An isochorismatase family protein presents a binder with a mixed chemical problem. The site combines strands with exposed backbone groups, patches of hydrophobic side chains and clusters of acidic residues. The starting design, an 80-residue minibinder, meets this surface with two helices, two strands and their connecting loops.

Target sequence: MHEEIHIPKNATFFDKTATNSFYGTGLLNYFKSEEIEHVVMMGCTTQHCIDSAVRTATINGLDVTLVGDGHSTTGSDILHAEQIIQHHNDTLHGHYNVENFSIVRKTEEDLFHPTHHLYR

Starting binder sequence: QLEKLKKENLEAIKKGESEENWKIILKYLDELEKIIRNKMINDYKKNPKKEMRKYVLLHIFPRAQYARVIDPEKELKLHQ

The predicted pose of the binder on its target:
């Protein structure tokens, strides 16, 4: 899986040693150094890495837009993959437990505007 | 092309865990990332007066991740 990932030339790469994107990585410090206030997120897996990253980012002062058609997983004995994906899109859209929050938008929508401050 | 990859992705996730299915899923996510990145760049170029903070696209994988930052100020200088 890892060896098939295509890394864009002008992207900054971070290894992960945990499910969480921020644990033990330089990611949060990098975002702070670049003065990032808004993160658009995509990738895999929905119920593990994506779930963890969205929730951690908002508590660390970042607005999040999750790409609703841009995260994926496989199923389990309990839930089919589509159920996991749809559940997360439902529960992470409009997540208001702190000042920063996450919203879910599909690729065909404007992923960058309006900004989250419109909704506070 | 994206619609074909979307359908293939949906079939792969239904089939479950396998190397073959994950190759299909990852190919879909890679192509979608390119579309999002191009849309982000093109939106800035088409309307540079639009309110645009720095944006980052974070693409997350189990053992790796990458971040692509778009800085509207730097993008404008590159076109001068």
């Amino acid at each position: 899986m890892h060896e098939e990932i295509h890394i864009p030339k002008n992207a900054t790469f971070f290894d992960k040693t945990a499910t969480n994107s921020f644990y033990g990585t330089g990611l949060l410090n990098y975002f702070k150094s670049e003065e990032i206030e808004h993160v658009v997120m995509m990738g895999c897996t929905t119920q593990h890495c994506i779930d963890s990253a969205v929730r951690t980012a908002t508590i660390n002062g970042l607005d999040v837009t999750l790409v609703g058609d841009g995260h994926s997983t496989t199923g389990s004995d309990i839930l089919h993959a589509e159920q996991i994906i749809q559940h997360h899109n439902d529960t992470l859209h409009g997540h208001y437990n702190v000042e920063n929050f996450s919203i879910v938008r599909k690729t065909e929508e404007d992923l960058f505007h309006p900004t989250h401050h419109l909704y506070r | 092309q994206l619609e074909k990859l979307k359908k293939e992705n949906l079939e792969a996730i239904k089939k479950g865990e396998s190397e073959e299915n994950w190759k299909i899923i990852l190919k879909y996510l890679d192509e979608l990332e390119k579309i999002i990145r191009n849309k982000m760049i093109n939106d800035y170029k088409k309307n540079p007066k639009k309110e645009m903070r720095k944006y980052v696209l974070l693409h997350i994988f189990p053992r790796a991740q990458y971040a692509r930052v778009i800085d509207p100020e730097k993008e404008l200088k590159l076109h001068q």

All structures and binding effects here are computed, and experiments might show something different. Each mutant is made from the best design so far and compared with it, and its edits, always in the binder, are carried forward only where stated.

The mutant D30E/M40L/A64G/Q65G leaves predicted binding essentially unchanged. In the binder's second strand, Q65 packs against target F14, K16 and S21 and hydrogen-bonds to S21, whereas glycine keeps only the backbone bond to F14. Binder G64 gives up packing on target F13, while L40 still covers target F112. Backbone pairing may matter more here than the lost side chains.

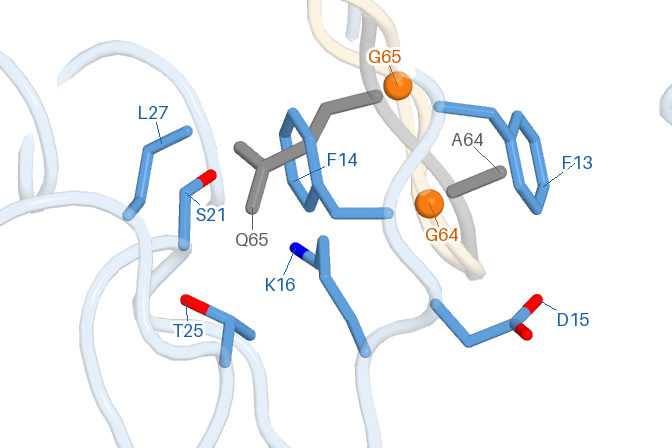
Q65G and A64G near target F13, F14, K16 and S21, with old side chains in gray, new ones in orange and target residues in blue. Throughout, dashed lines are the polar contacts of just the one model drawn; some don't hold up in repeat predictions, and the text doesn't count them.

With K6Y/Y55V, predicted affinity is higher. In the first strand, valine retains the packing against target H38 and F112 but loses the tyrosine's hydrogen bond to H113. In the first helix, Y6 only grazes target D69, with which lysine formed a salt bridge. The smaller side chain at position 55 may help, as may the loss of a repulsion between binder D43 and target D110, though neither edit is tested alone. Both are carried forward.

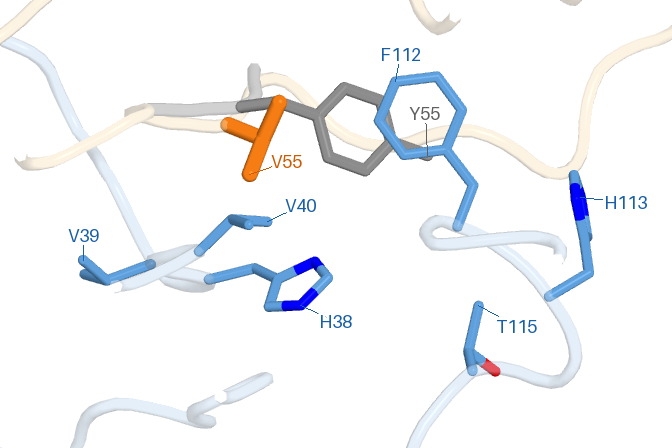
Y55V beside target H38, F112 and H113.

L26W/A64W/A67T/R68W ranks about the same as the best design so far. The tryptophans spread over the target's N-terminal segment, with binder W64 reaching target M1, H2, I5 and I7 as well as F13. Binder T67 adds packing against target Y30 and F31. These extra contacts bring no evident benefit, perhaps because a chain end makes a poor anchor.

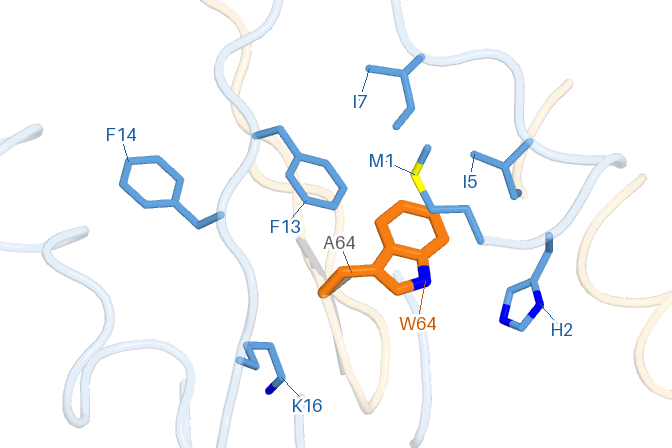
A64W among target M1, H2, I5, I7 and F13.

For K54R/L57E, the modelled interaction is about as strong as before. Loop residue 54 exchanges a salt bridge to target E34 for bridges to E35 and E37, so a positive charge still faces this acidic patch. In the first strand, E57 leaves the leucine's partners, target V40 and M42, and lies against F112. The contacts do not explain why a charge is tolerated here.

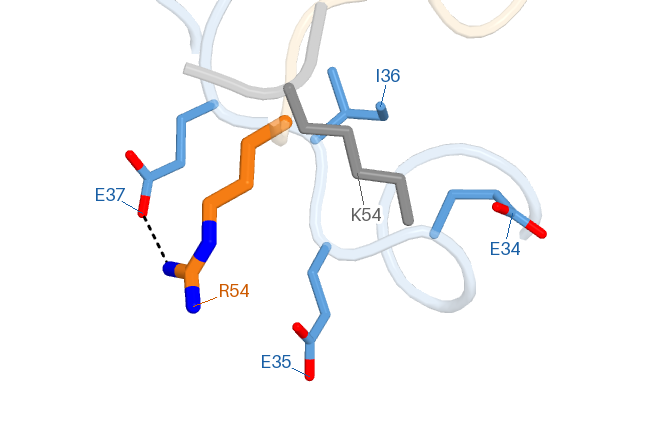
K54R alongside target E34, E35, I36 and E37.

Predicted binding is reduced in L10K/M40L/V55Y/R63G. Tyrosine at binder position 55 regains its hydrogen bond to target H113, but binder D43 again approaches target D110, and binder R53 loses its salt bridge to target E37. Binder L40 also loses contact with target L111, while G63 preserves the backbone bond to target K16. The returning repulsion is consistent with a cost for tyrosine, although the other edits may contribute.

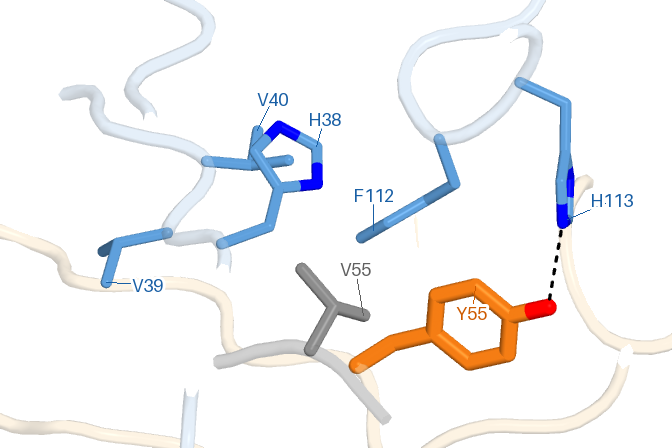
V55Y next to target H38, F112 and H113.

The mutant D30L/M40L/I60F/F61A ranks far worse. At the end of the first strand, F60 keeps the backbone bonds to target M42 and C44 and extends its packing from I50 to S21, M41 and A53. Alanine at binder position 61 loses both the packing on target I5 and the backbone bond to K16. Crowding by one ring and removal of the other are both plausible causes.

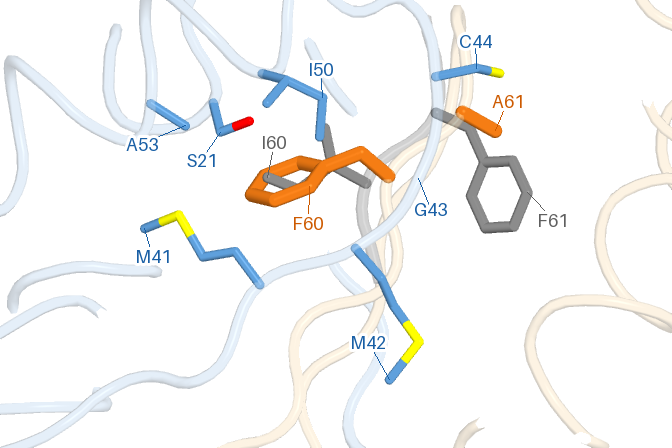
I60F and F61A with target S21, M41, C44, I50 and A53.

L2F/E17Q gives a much lower predicted affinity. Binder F2 reaches target T107, where leucine had no stable partner, but loop residue Q17 loses the glutamate's hydrogen bond to target T74. Binder I13 also separates from target A81, and binder W22 from target C44 and T45. This suggests that the helices sit less well as a unit, at a cost the new aromatic contact cannot repay.

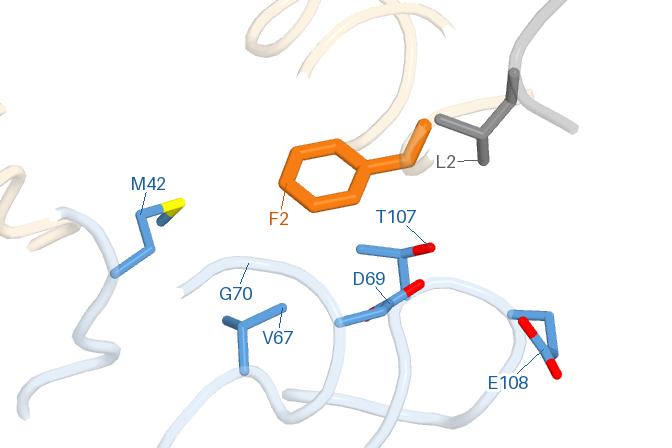
L2F in the vicinity of target V67, D69 and T107.

The modelled interaction gets weaker with R53M/L57M. In the loop before the first strand, R53 forms salt bridges with target E37 and D63. Methionine rests against target H38 and F112 but cannot pair with either acid. Binder M57 keeps target M42 while losing V40, and the binder shifts on the surface. Lost charge pairing is a likely cause, though it is not isolated.

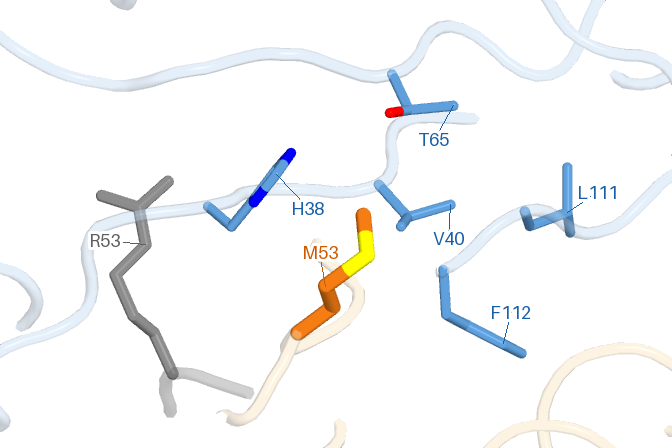
R53M near target H38, V40 and F112, with the old binder laid onto the new pose.

I13L/K23R/Y28H/V55I lowers predicted affinity. In the second helix, Y28 hydrogen-bonds to the backbone of target D69, which the shorter histidine scarcely reaches. Binder L13 stays on target A81 but trades T73 for I85. Binder I55 keeps the valine's partners and R23 makes no lasting contact, so the lost hydrogen bond and the altered helix packing are the more visible suspects.

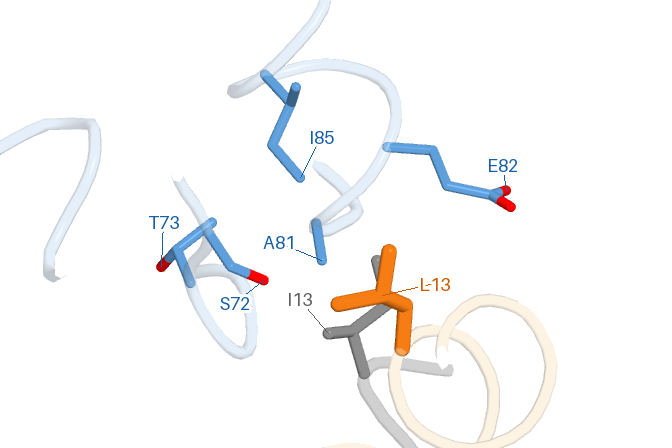
I13L facing target T73, A81, E82 and I85.

The combination L2F/I36L/R53M/V55D ranks worse. Methionine again removes the salt bridges from binder position 53 to target E37 and D63. Binder D55 gains a hydrogen bond to target H38, but places a carboxylate against the ring of F112, possibly a poor setting for a charge. Binder L36 keeps the isoleucine's partners, and this time F2 finds no consistent contact.

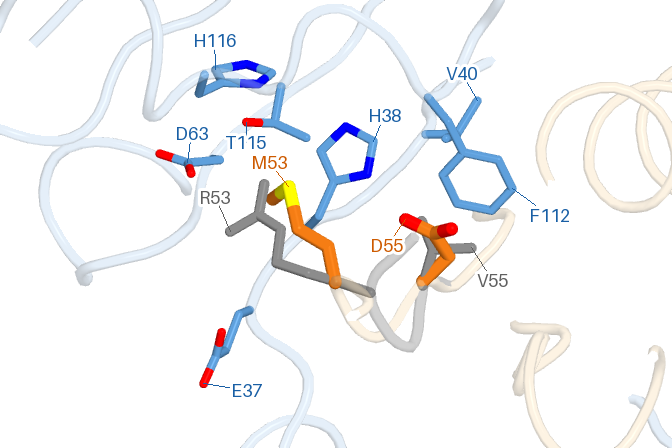
R53M and V55D around target E37, H38, D63 and F112.

With L2V/K14D/I35V/P62T, predicted binding is reduced. In the loop between the strands, T62 replaces the proline's backbone bond to target K16 with hydrogen bonds to C44 and T45, and also packs against C49. However, binder D14 loses the lysine's contact with target E82, the binder shifts, and its R53 loses the bridge to target E37. These losses may outweigh the local gains, and an acid is an unlikely partner for target E82.

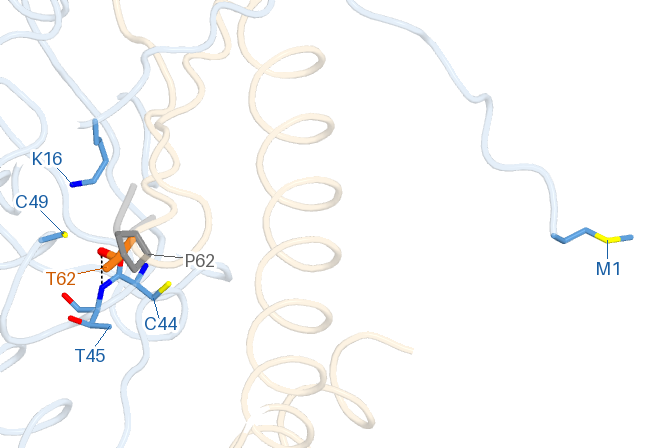
P62T beside target K16, C44, T45 and C49.

I36F/R68L makes the modelled interaction much weaker. In the second helix, I36 fits against target V67, T107 and L111, whereas phenylalanine keeps only L111 and turns to M42. The binder moves, and its I13, E17 and W22 lose contacts with target A81, T74 and C44, respectively. In the second strand, L68 trades target P8 for N10. Since leucine at position 36 preserved the local packing, the ring may be too bulky for this spot, although R68L could share the cost.

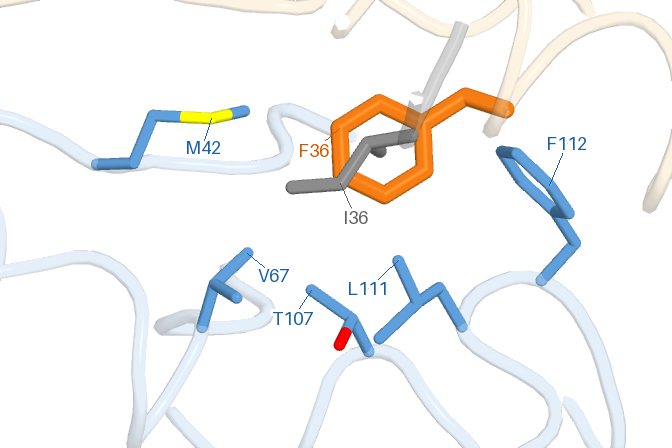
I36F among target M42, V67, T107 and L111.

For P62G/Q65N/Y66R/A67L, predicted binding is improved. The pose shifts and the second strand slides by two residues. Binder L67 takes over the backbone bond to target F14 and the packing against F14, K16 and S21 that Q65 supplied. Binder N65 now pairs with the backbone of target K16, and G62 with that of target C44, while R66 lies on target F13 instead of the tyrosine's more N-terminal partners. Glycine may free the loop so that leucine can settle beside an aromatic ring, but the gain belongs to the group. All four edits are carried forward.

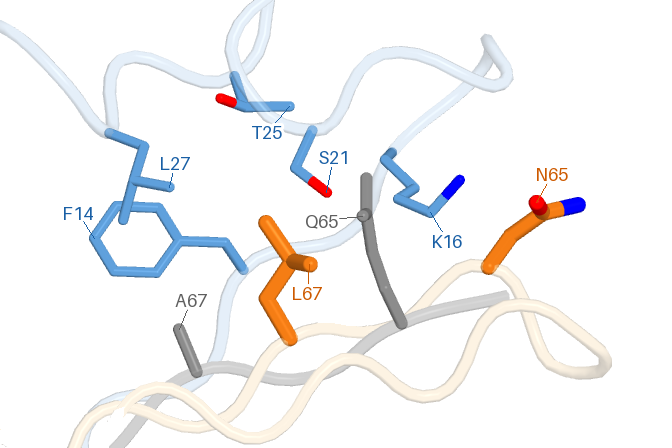
Q65N and A67L near target F14, K16 and S21, with the old binder superimposed on the new pose.

Predicted affinity stays about level with I13Q/E17P. Binder Q13 remains against target A81, gives up E82 and adds a hydrogen bond to S72. In the following loop, proline cannot make the glutamate's hydrogen bond to target T74 but rests against that residue instead. The bond therefore appears dispensable, and its loss alone is unlikely to explain the earlier result for L2F/E17Q.

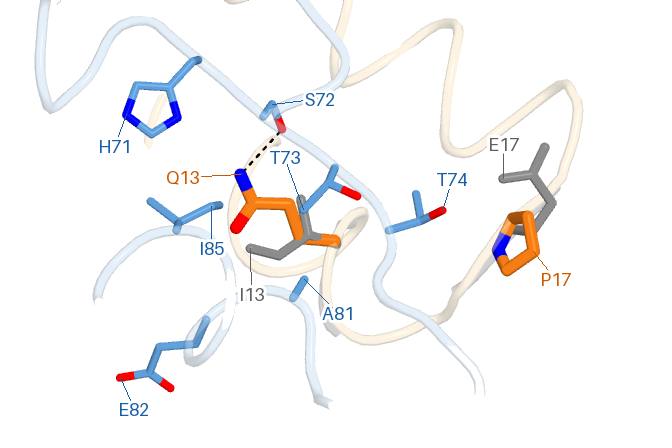
I13Q and E17P alongside target S72, T74, A81 and E82.

Y28H/L57F/L67W/E75Q ranks far worse. Binder W67 pairs with the backbone of target T12 rather than F14, and its ring leaves K16 and S21 for L27, Y30 and F31, which suggests that the strand has slipped back to its earlier register. Histidine at binder position 28 again loses the bond to target D69. Binder F57 extends to target F112 as binder K39 and D43 lose contact with it, and position 75 stays clear of the target. Any of the three interface edits could contribute.

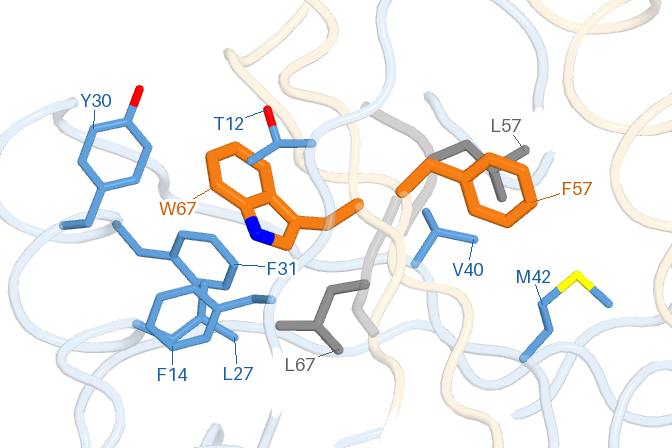
L67W and L57F with target T12, F14, Y30, F31, M42 and F112, the old binder overlaid on the new pose.

The mutant R37T/M52S/L58Y/N65Y has a lower predicted affinity. In the middle of the first strand, L58 sits among target L27, V39 and M41 and forms backbone bonds with V40 and M42. Tyrosine loses all of these and only brushes M42. Binder S52 gives up the methionine's contact with target H113, whereas Y65 keeps its pairing with target K16 and position 37 remains outside the interface. A poor fit of the larger, more polar tyrosine at position 58 seems the likeliest cause.

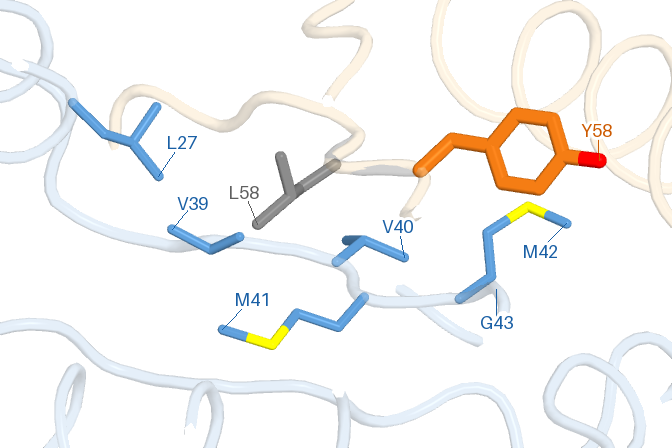
L58Y next to target L27, V39, V40, M41 and M42.

The best design overall is K6Y/Y55V/P62G/Q65N/Y66R/A67L. It ranks better than the starting design, and its interface is predicted with confidence.

Final binder sequence: QLEKLYKENLEAIKKGESEENWKIILKYLDELEKIIRNKMINDYKKNPKKEMRKVVLLHIFGRANRLRVIDPEKELKLHQ

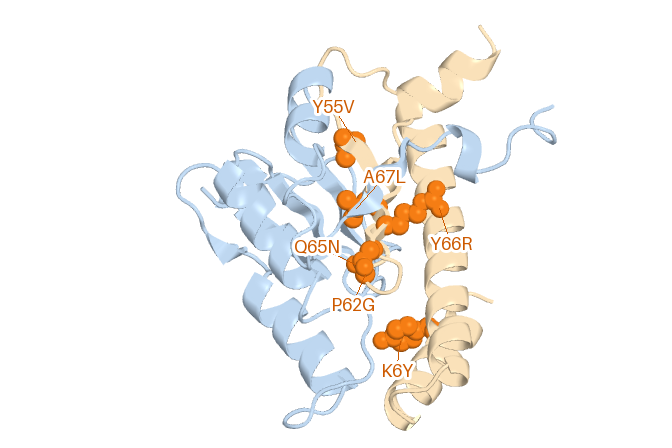
The whole final complex, with the target in pale blue, the binder in pale orange and the side chains that differ from the start as orange spheres.

The predictions favor a binder that pairs its backbone with two stretches of the target. Binder V56, L58, I60 and G62 run along target H38 to C44, and binder N65, L67 and V69 pair with target K16, F14 and T12. The better-ranked designs carry moderately sized aliphatic side chains here: valine at 55, leucine at 58 and isoleucine at 60, joined in the best by leucine at 67 and a flexible glycine at 62. On the second helix, binder W22, L29, L32, I36 and M40 supply hydrophobic cover, and Y28 is long enough to hydrogen-bond to the backbone of target D69. Positive charge at binder positions 53 and 54 suits the acids around target E34, E37 and D63, with either lysine or arginine accepted at 54.

The models disfavor mutants that put aromatic rings at binder positions 36, 55, 58, 60 or 67, remove the ring at 61, shorten Y28 to histidine or take the charge from R53. Extra bulk against the target's N-terminus brings no predicted gain. Because every edit comes in combination with others, these preferences are inferences, but together they favor side chains that fit without disturbing the strand pairing, helix packing and salt bridges around them.